# Side chain by side chain: a minibinder for a probable nuclease-like protein

Our target was a probable nuclease-like protein from Hyphomicrobiales, or possibly one domain of it: MRRKALPALFAALAIVHDSAGAADYSGRARVIDGDTISIRNQRIRIAAIDACERDQTGLKDGKLWRCGVAARSYLGKMIDGQHVRCDTIDQDQYRRLVGQCFIGDVDIGLAMVKAGLAEAMLRYLPATHSISEVEYGQAESRAREGGFGMWSAEIESPHEYRRSKPSRIP

And here is the 64-residue minibinder we started from: MRVRGVEIDLDDPEDRALVEALLREFQAPNPDAGDDADDDADVARDPHLFLPFLDFLISLMLSR

The two are predicted to dock like this:
């Protein structure tokens, strides 16, 4: 008697393994820039925030301030040695996932907003997202009131900076 | 002192030791800084970033 049922079960298990790998990203993270990390060689853009570009600068107390470096460094300090979990909500055209990322129950994107190193940006998210506009708006308002990060500096918004660059690479 | 509803008393040796340890962690070099090591040091010395970072660390300790 031939056991032909085993090849079908094998194929089903293979399909399940492929599906499970795409939706759940957790582990040690490496910082790419102020709103992008990498876990297991997968880039993940942190949802709901917009941080200074890596090369973006402004003025803080009349002195050059490298806001892109500051955002990247602060994110690096938060994730260093930590287990990061990202719940993906979208994927962009460059195979970069978009996700809400956590250390334990702490929302990393929200922490970046609280520090004044990212703006809240929820208007481009899928309609099915569950990220709180109220919580992110309040965090940004408190960062502005506290003068944290960019809120004590003269800088373009990250969006305006991207539009003004001589060489635009999407 | 109060962070995220947690009362911190700097006259208490345990609380003072905690704040000092968290400050050392904030000021520690970022291993991913690379060529930006001087700018990483500037972030570590920014007093407007220590309080948000302390809030983040306390939130981690309270996370369940």
């Amino acid at each position: 008697m031939r056991r032909k049922a085993l090849p079908a079960l094998f194929a089903a298990l293979a399909i399940v393994h492929d599906s499970a790998g795409a939706a759940d990203y957790s582990g040690r993270a490496r910082v790419i820039d102020g709103d992008t990390i990498s876990i297991r060689n997968q880039r993940i853009r942190i949802a709901a925030i917009d941080a200074c570009e890596r090369d973006q600068t402004g003025l803080k107390d009349g002195k050059l301030w490298r806001c892109g470096v500051a955002a990247r460094s602060y994110l690096g300090k938060m994730i260093d040695g930590q287990h990061v979990r990202c719940d993906t909500i979208d994927q962009d055209q460059y195979r970069r996932l978009v996700g809400q990322c956590f250390i334990g129950d702490v929302d990393i994107g929200l922490a970046m907003v609280k520090a004044g190193l990212a703006e809240a940006m929820l208007r481009y998210l899928p309609a099915t997202h569950s990220i709180s506009e109220v919580e992110y708006g309040q965090a940004e308002s408190r960062a502005r009131e506290g003068g944290f990060g960019m809120w004590s500096a003269e800088i373009e918004s990250p969006h305006e900076y991207r539009r003004s660059k001589p060489s635009r690479i999407p | 002192m109060r962070v995220r509803g947690v009362e911190i008393d700097l006259d208490d040796p345990e609380d003072r030791a905690l704040v000092e340890a968290l400050l050392r962690e904030f000021q520690a070099p970022n291993p991913d800084a690379g060529d930006d090591a001087d700018d990483d040091a500037d972030v570590a010395r920014d007093p407007h970033l220590f309080l948000p970072f302390l809030d983040f660390l306390i939130s981690l300790m309270l996370s369940r």

Let's begin with the site. A target helix presented Val69, Ala70, Ser73, Tyr74, Lys77 and Met78. Around it lay the nonpolar Ile103, Val106, Ala115, Leu117 and Phe148, and the positively charged Arg66, Arg72 and Lys114. The binder met this surface with three helices and the loops adjoining them.

Every structure and every effect on binding here was computed, and none was measured. Each trial started from the best design so far and was judged against it.

## The third helix and the target's Tyr74

The first trial changed binder Leu49 to Lys and Ser59 to Tyr. Predicted affinity was lower. Leu49 had rested against the target's Tyr74 and Leu117, while Ser59 had only grazed its Val106. The variant could not be placed reliably, so there were no new contacts to read. A charge in a nonpolar patch could have been the trouble, as could a bulky ring, and this trial could not separate them.

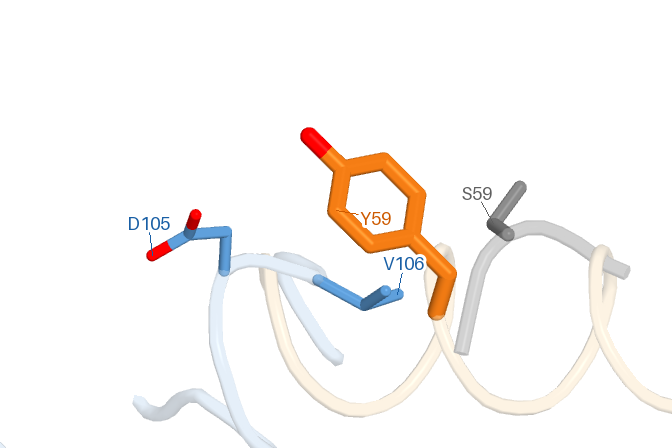
Binder Ser59 to Tyr near target Asp105 and Val106, with the variant overlaid on the earlier design's pose, the old side chain in gray, the new in orange and target residues in blue. Only one of the repeated predictions is pictured each time, with dashes for its possible hydrogen bonds; a bond that most other predictions lack is treated as absent in the text.

Next came Leu49 to Met, alone, which scored about level with the starting design. Methionine kept the contacts with target Tyr74 and Leu117 and also reached Ala115. Another nonpolar side chain was apparently acceptable, but the extra reach brought no clear benefit, and leucine stayed.

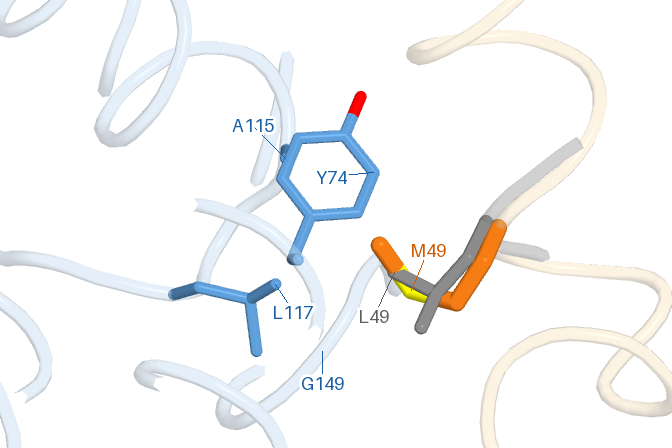
Binder Leu49 to Met, with target Tyr74, Ala115, Leu117 and Gly149.

## The acidic stretch and the target's arginines

In the loop before the binder's second helix, Ala33 to Arg left predicted affinity essentially unchanged. Alanine had no consistent partner. Arginine lay against target Val31 but near the positive Arg72, and binder Asp32 now sat close to target Asp80. Repulsion between like charges may have cancelled the added packing. The change was not kept.

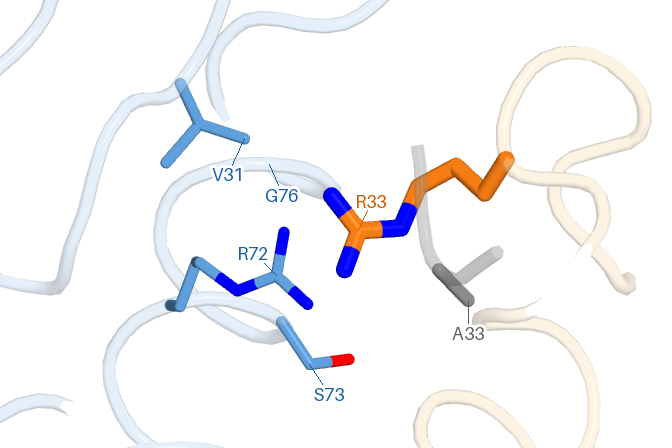
Binder Ala33 to Arg, with target Val31, Arg72, Ser73 and Gly76.

Within the second helix, Asp39 to Gly scored above the starting design and gave us a new best design so far. Aspartate had packed against target Arg66 and Val69 and formed a salt bridge with that arginine, whereas glycine hardly reached either. The contacts did not explain the gain. Notice, though, that a salt bridge in a model was no guarantee that a residue helped.

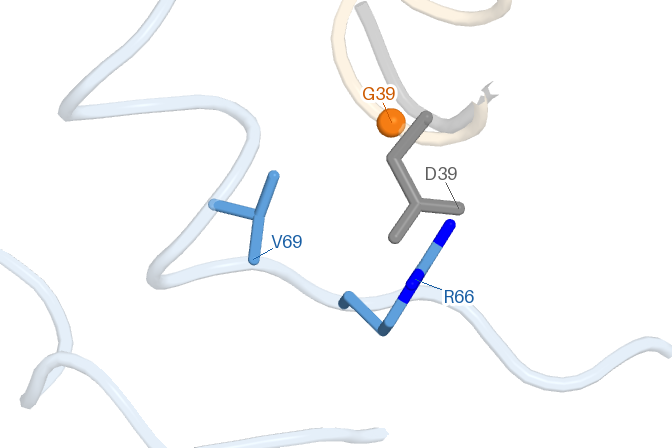
Binder Asp39 to Gly, beside target Arg66 and Val69.

## Around the target's Lys77 and Met78

With Gly39 in place, the next trial combined Asn30 to His with Phe56 to Glu. Predicted affinity was far lower, and both were dropped. Binder Asn30 had by then only skimmed target Ser73 and Gly76, but Phe56 had nestled among the target's Met78, Ile103 and Val106. No dependable arrangement emerged for the variant. A carboxylate is costly to pull out of water onto such a greasy surface, so I would suspect the glutamate, although neither change was tested alone.

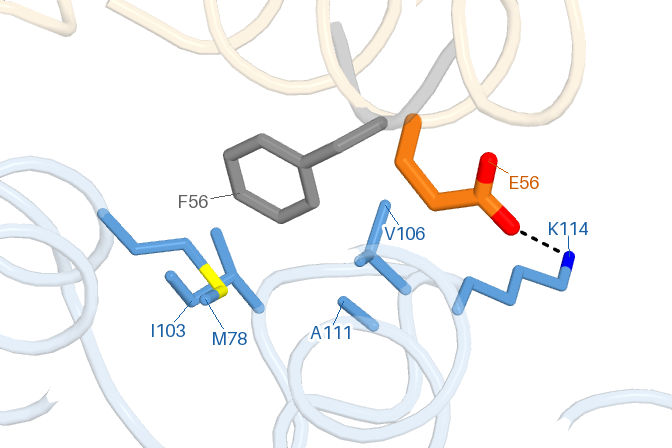
Binder Phe56 to Glu, with target Met78, Ile103, Val106, Ala111 and Lys114.

Over in the binder's first helix, Phe26 to Gln scored below the best design so far. The ring had lain against target Tyr74 and Lys77, with a backbone hydrogen bond to the lysine. With glutamine, the binder's position became uncertain. Since glutamine offers the same backbone, the missing aromatic surface was the likelier cause, and Phe26 remained.

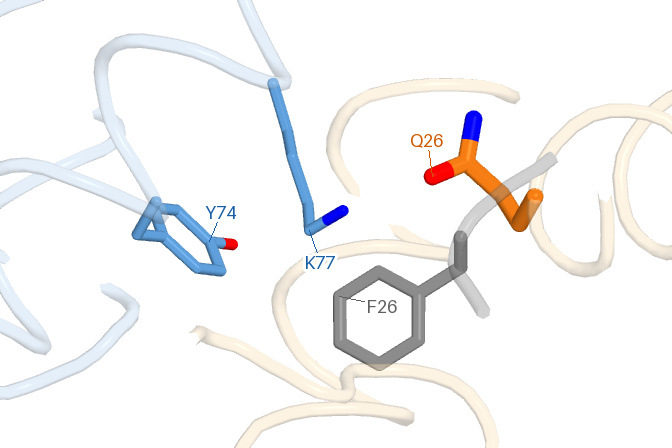
Binder Phe26 to Gln, next to target Tyr74 and Lys77.

## Along the face of the third helix

Then binder Leu60 went to Val. Predicted affinity was higher, and valine was carried forward. Both side chains touched target Ile103 and Val106, so the partners alone gave no explanation. Perhaps the shorter one fitted that surface more comfortably.

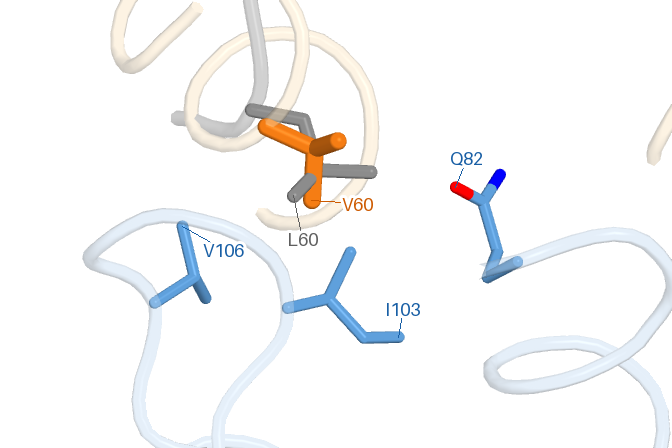
Binder Leu60 to Val, with target Gln82, Ile103 and Val106.

About two turns back along the helix, Pro52 to Ala scored far above the best design so far and was kept. Proline had contacted target Ala115 and Phe148. Alanine retained Ala115 and made a backbone hydrogen bond to target Tyr74.

Things shifted elsewhere, too. Binder Phe56 reached target Ala111, and binder Asp35 gained a backbone hydrogen bond to target Arg66. Meanwhile, target Lys77 lost its hydrogen bond with binder Ala28 and its salt bridge with Asp40, and target Arg72 lost its bridge with binder Asp36. Proline constrains the backbone, and alanine is very much at home in a helix, so the swap may have let the binder seat itself better.

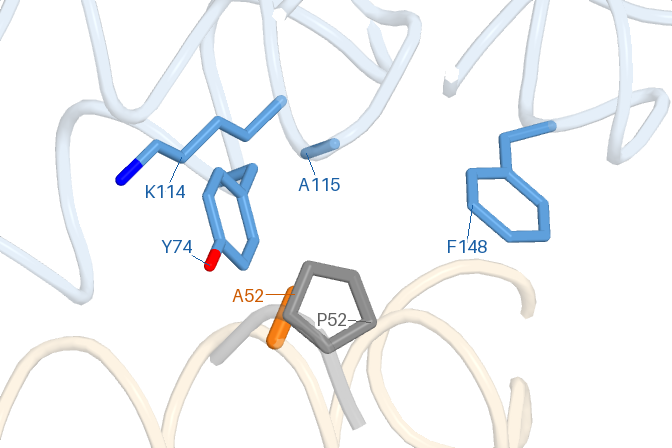
Binder Pro52 to Ala, with target Tyr74, Lys114, Ala115 and Phe148.

The following trial paired Asp35 to Trp with Phe53 to Gln, and predicted affinity came out much lower. Binder Asp35 had supplied that backbone bond to target Arg66. Phe53 had covered the target's Tyr74, Lys77 and Met78, with its own backbone bonded to Tyr74. The variant yielded no trustworthy complex and was set aside. Losing so central a ring was a plausible cause, but the tryptophan may have contributed.

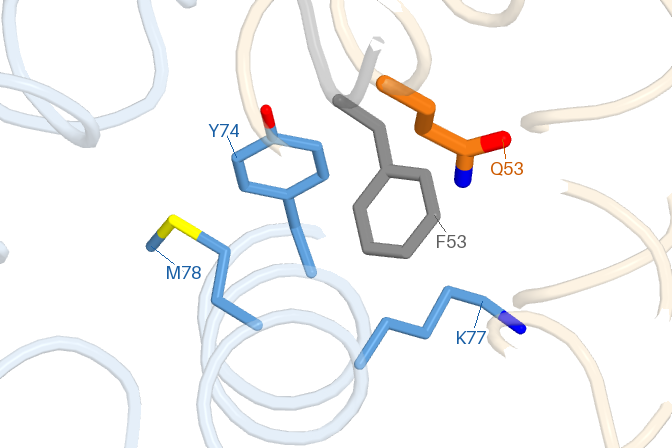
Binder Phe53 to Gln, with the variant overlaid on the earlier design's pose, near target Tyr74, Lys77 and Met78.

## The two flanks of the site

On the polar flank, binder Asp40 to His scored below the best design so far, so aspartate stayed. Both residues hydrogen-bonded to target Ser73, and histidine also pressed against it, leaving no obvious loss of contact. Possibly a negative charge was better suited to the neighborhood of the target's Arg72 and Lys77, even without a direct salt bridge.

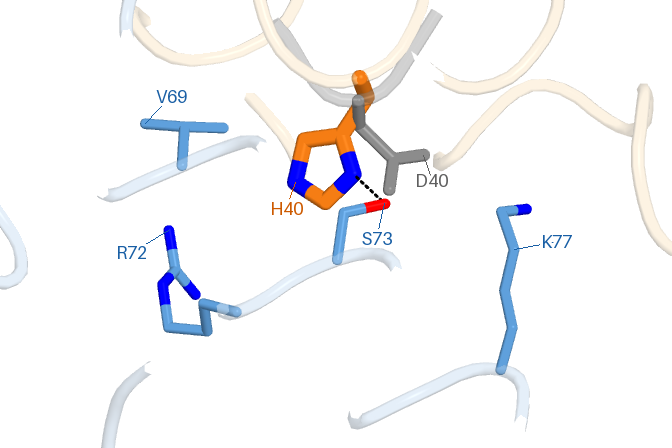
Binder Asp40 to His, with target Val69, Arg72, Ser73 and Lys77.

On the other flank, Val60 to Pro gave lower predicted affinity and was discarded. Valine had sat against target Ile103 and Val106, whereas proline merely brushed Val106. Binder Phe56 picked up target Ile108, but Ser59 came away from target Val106, and Ser63 lost its hydrogen bond to the backbone of target Asp105. Proline lacks the amide hydrogen that a helix uses, so it may have distorted this end of the binder.

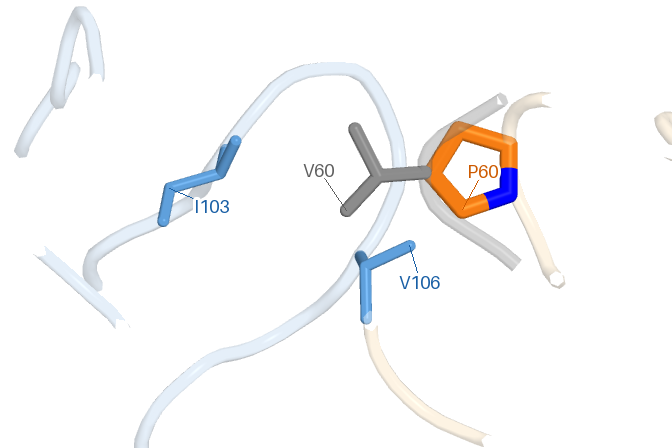
Binder Val60 to Pro, beside target Ile103 and Val106.

Back in the acidic loop, Asp36 to Glu made no real difference to predicted affinity. At this stage the aspartate formed a salt bridge with target Arg66 and touched Val69. The longer glutamate kept Val69 and paired with the target's Arg54 and Arg72 instead. An acid here seemed to have a choice of comparable partners, and Asp36 was retained.

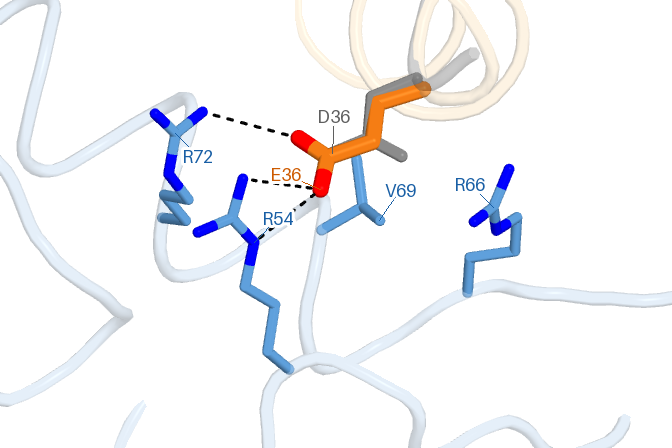
Binder Asp36 to Glu, with target Arg54, Arg66, Val69 and Arg72.

At the binder's C terminus, Arg64 to Gln scored on a par with the best design so far and was not adopted. Arginine had made only glancing contact with target Gln82 and Ile103, and glutamine had no lasting contact, so there was probably little to lose.

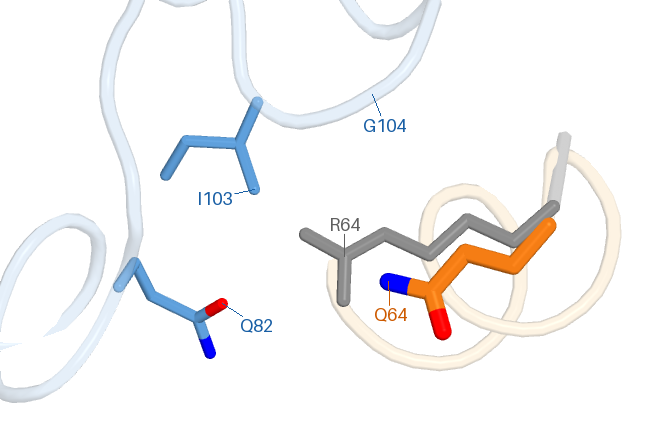
Binder Arg64 to Gln, with target Gln82, Ile103 and Gly104.

## Around the target's Lys114, Leu117 and Phe148

Now we return to binder position 49, with Leu49 to Arg. Predicted affinity was far lower, and leucine again stayed. Its packing against target Tyr74 and Leu117 gave way to a complex too uncertain to interpret. Recall that methionine had been tolerated, while lysine had belonged to a pair that scored below the start. Together, these suggested a patch suited to nonpolar side chains and inhospitable to positive charge.

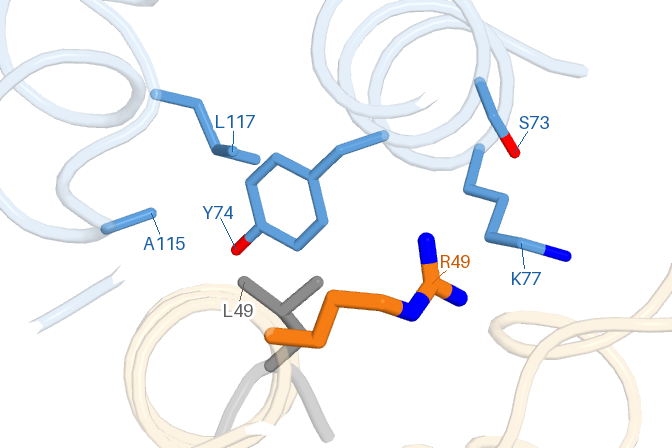
Binder Leu49 to Arg, with the variant overlaid on the earlier design's pose, near target Ser73, Tyr74, Lys77, Ala115 and Leu117.

Arg4 to Ala and Leu57 to Lys arrived together. The pair scored above the best design so far, and both were carried forward. Binder Arg4 had been close to the like-charged target Lys114, while alanine had no regular partner. At position 57, leucine and lysine alike only grazed target Gln82, and binder Phe53 lost its packing against target Met78. Relief of charge repulsion was a reasonable reading, but neither change could be credited individually.

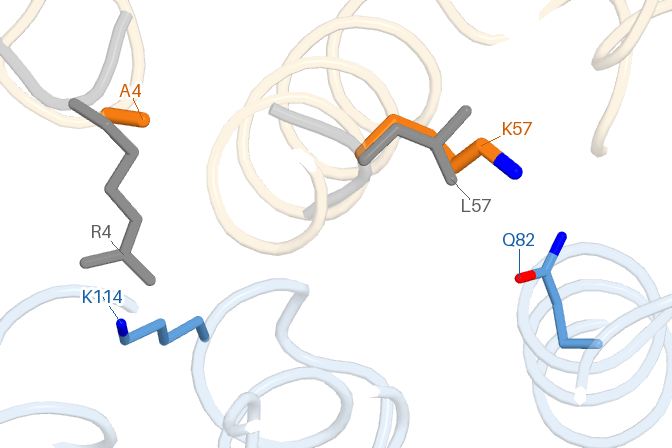
Binder Arg4 to Ala and Leu57 to Lys, with target Gln82 and Lys114.

With His48 to Asn, in the binder's third helix, predicted affinity stayed about where it was. Either residue made just faint contact with target Phe148, which fitted a peripheral role. Histidine was left in place.

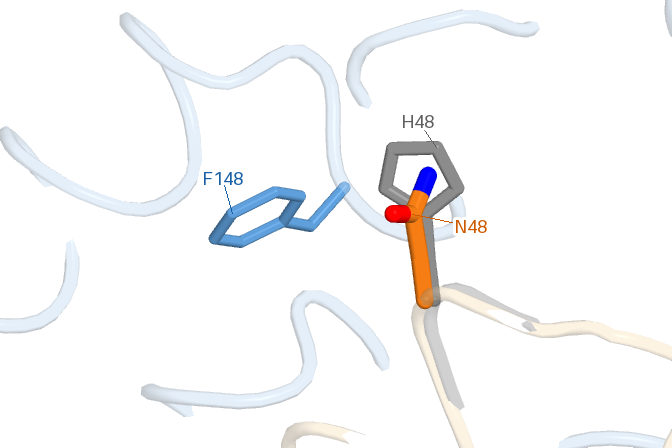
Binder His48 to Asn, near target Phe148.

## The interface as a whole

The best design overall carried Arg4 to Ala, Asp39 to Gly, Pro52 to Ala, Leu57 to Lys and Leu60 to Val. It scored far above the start, and its interface was predicted with confidence.

Here is its sequence: MRVAGVEIDLDDPEDRALVEALLREFQAPNPDAGDDADGDADVARDPHLFLAFLDFKISVMLSR

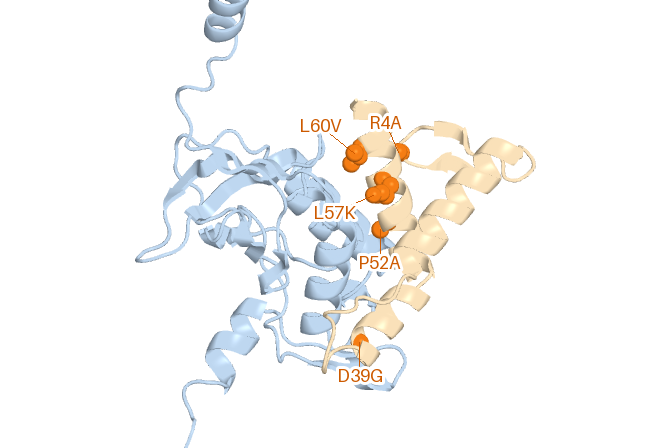
The whole final complex, with the target in pale blue, the binder in pale orange and the side chains that differ from the start as orange spheres.

So what did this target want from a binder? The predictions favored a nonpolar core: aromatic rings at binder positions 26 and 53 against target Tyr74 and Lys77, another at 56 among target Met78, Ile103, Val106 and Ala111, and leucine or methionine at 49 against target Tyr74 and Leu117. The case for the rings at 53 and 56 rested on contacts and paired changes. Beside them, compact side chains were preferred, with alanine at 52 against target Ala115 and valine at 60 against target Ile103 and Val106.

Around that core, the predictions favored aspartate over histidine at 40, bonded to target Ser73, and glycine over aspartate at 39, while accepting either acid at 36. Binder Ser59 and Ser63 completed the edge at target Val106 and Asp105. What the predictions argued against was polar or charged replacements in the core, proline at 52 or 60 and, more tentatively, a positive charge beside the target's Lys114.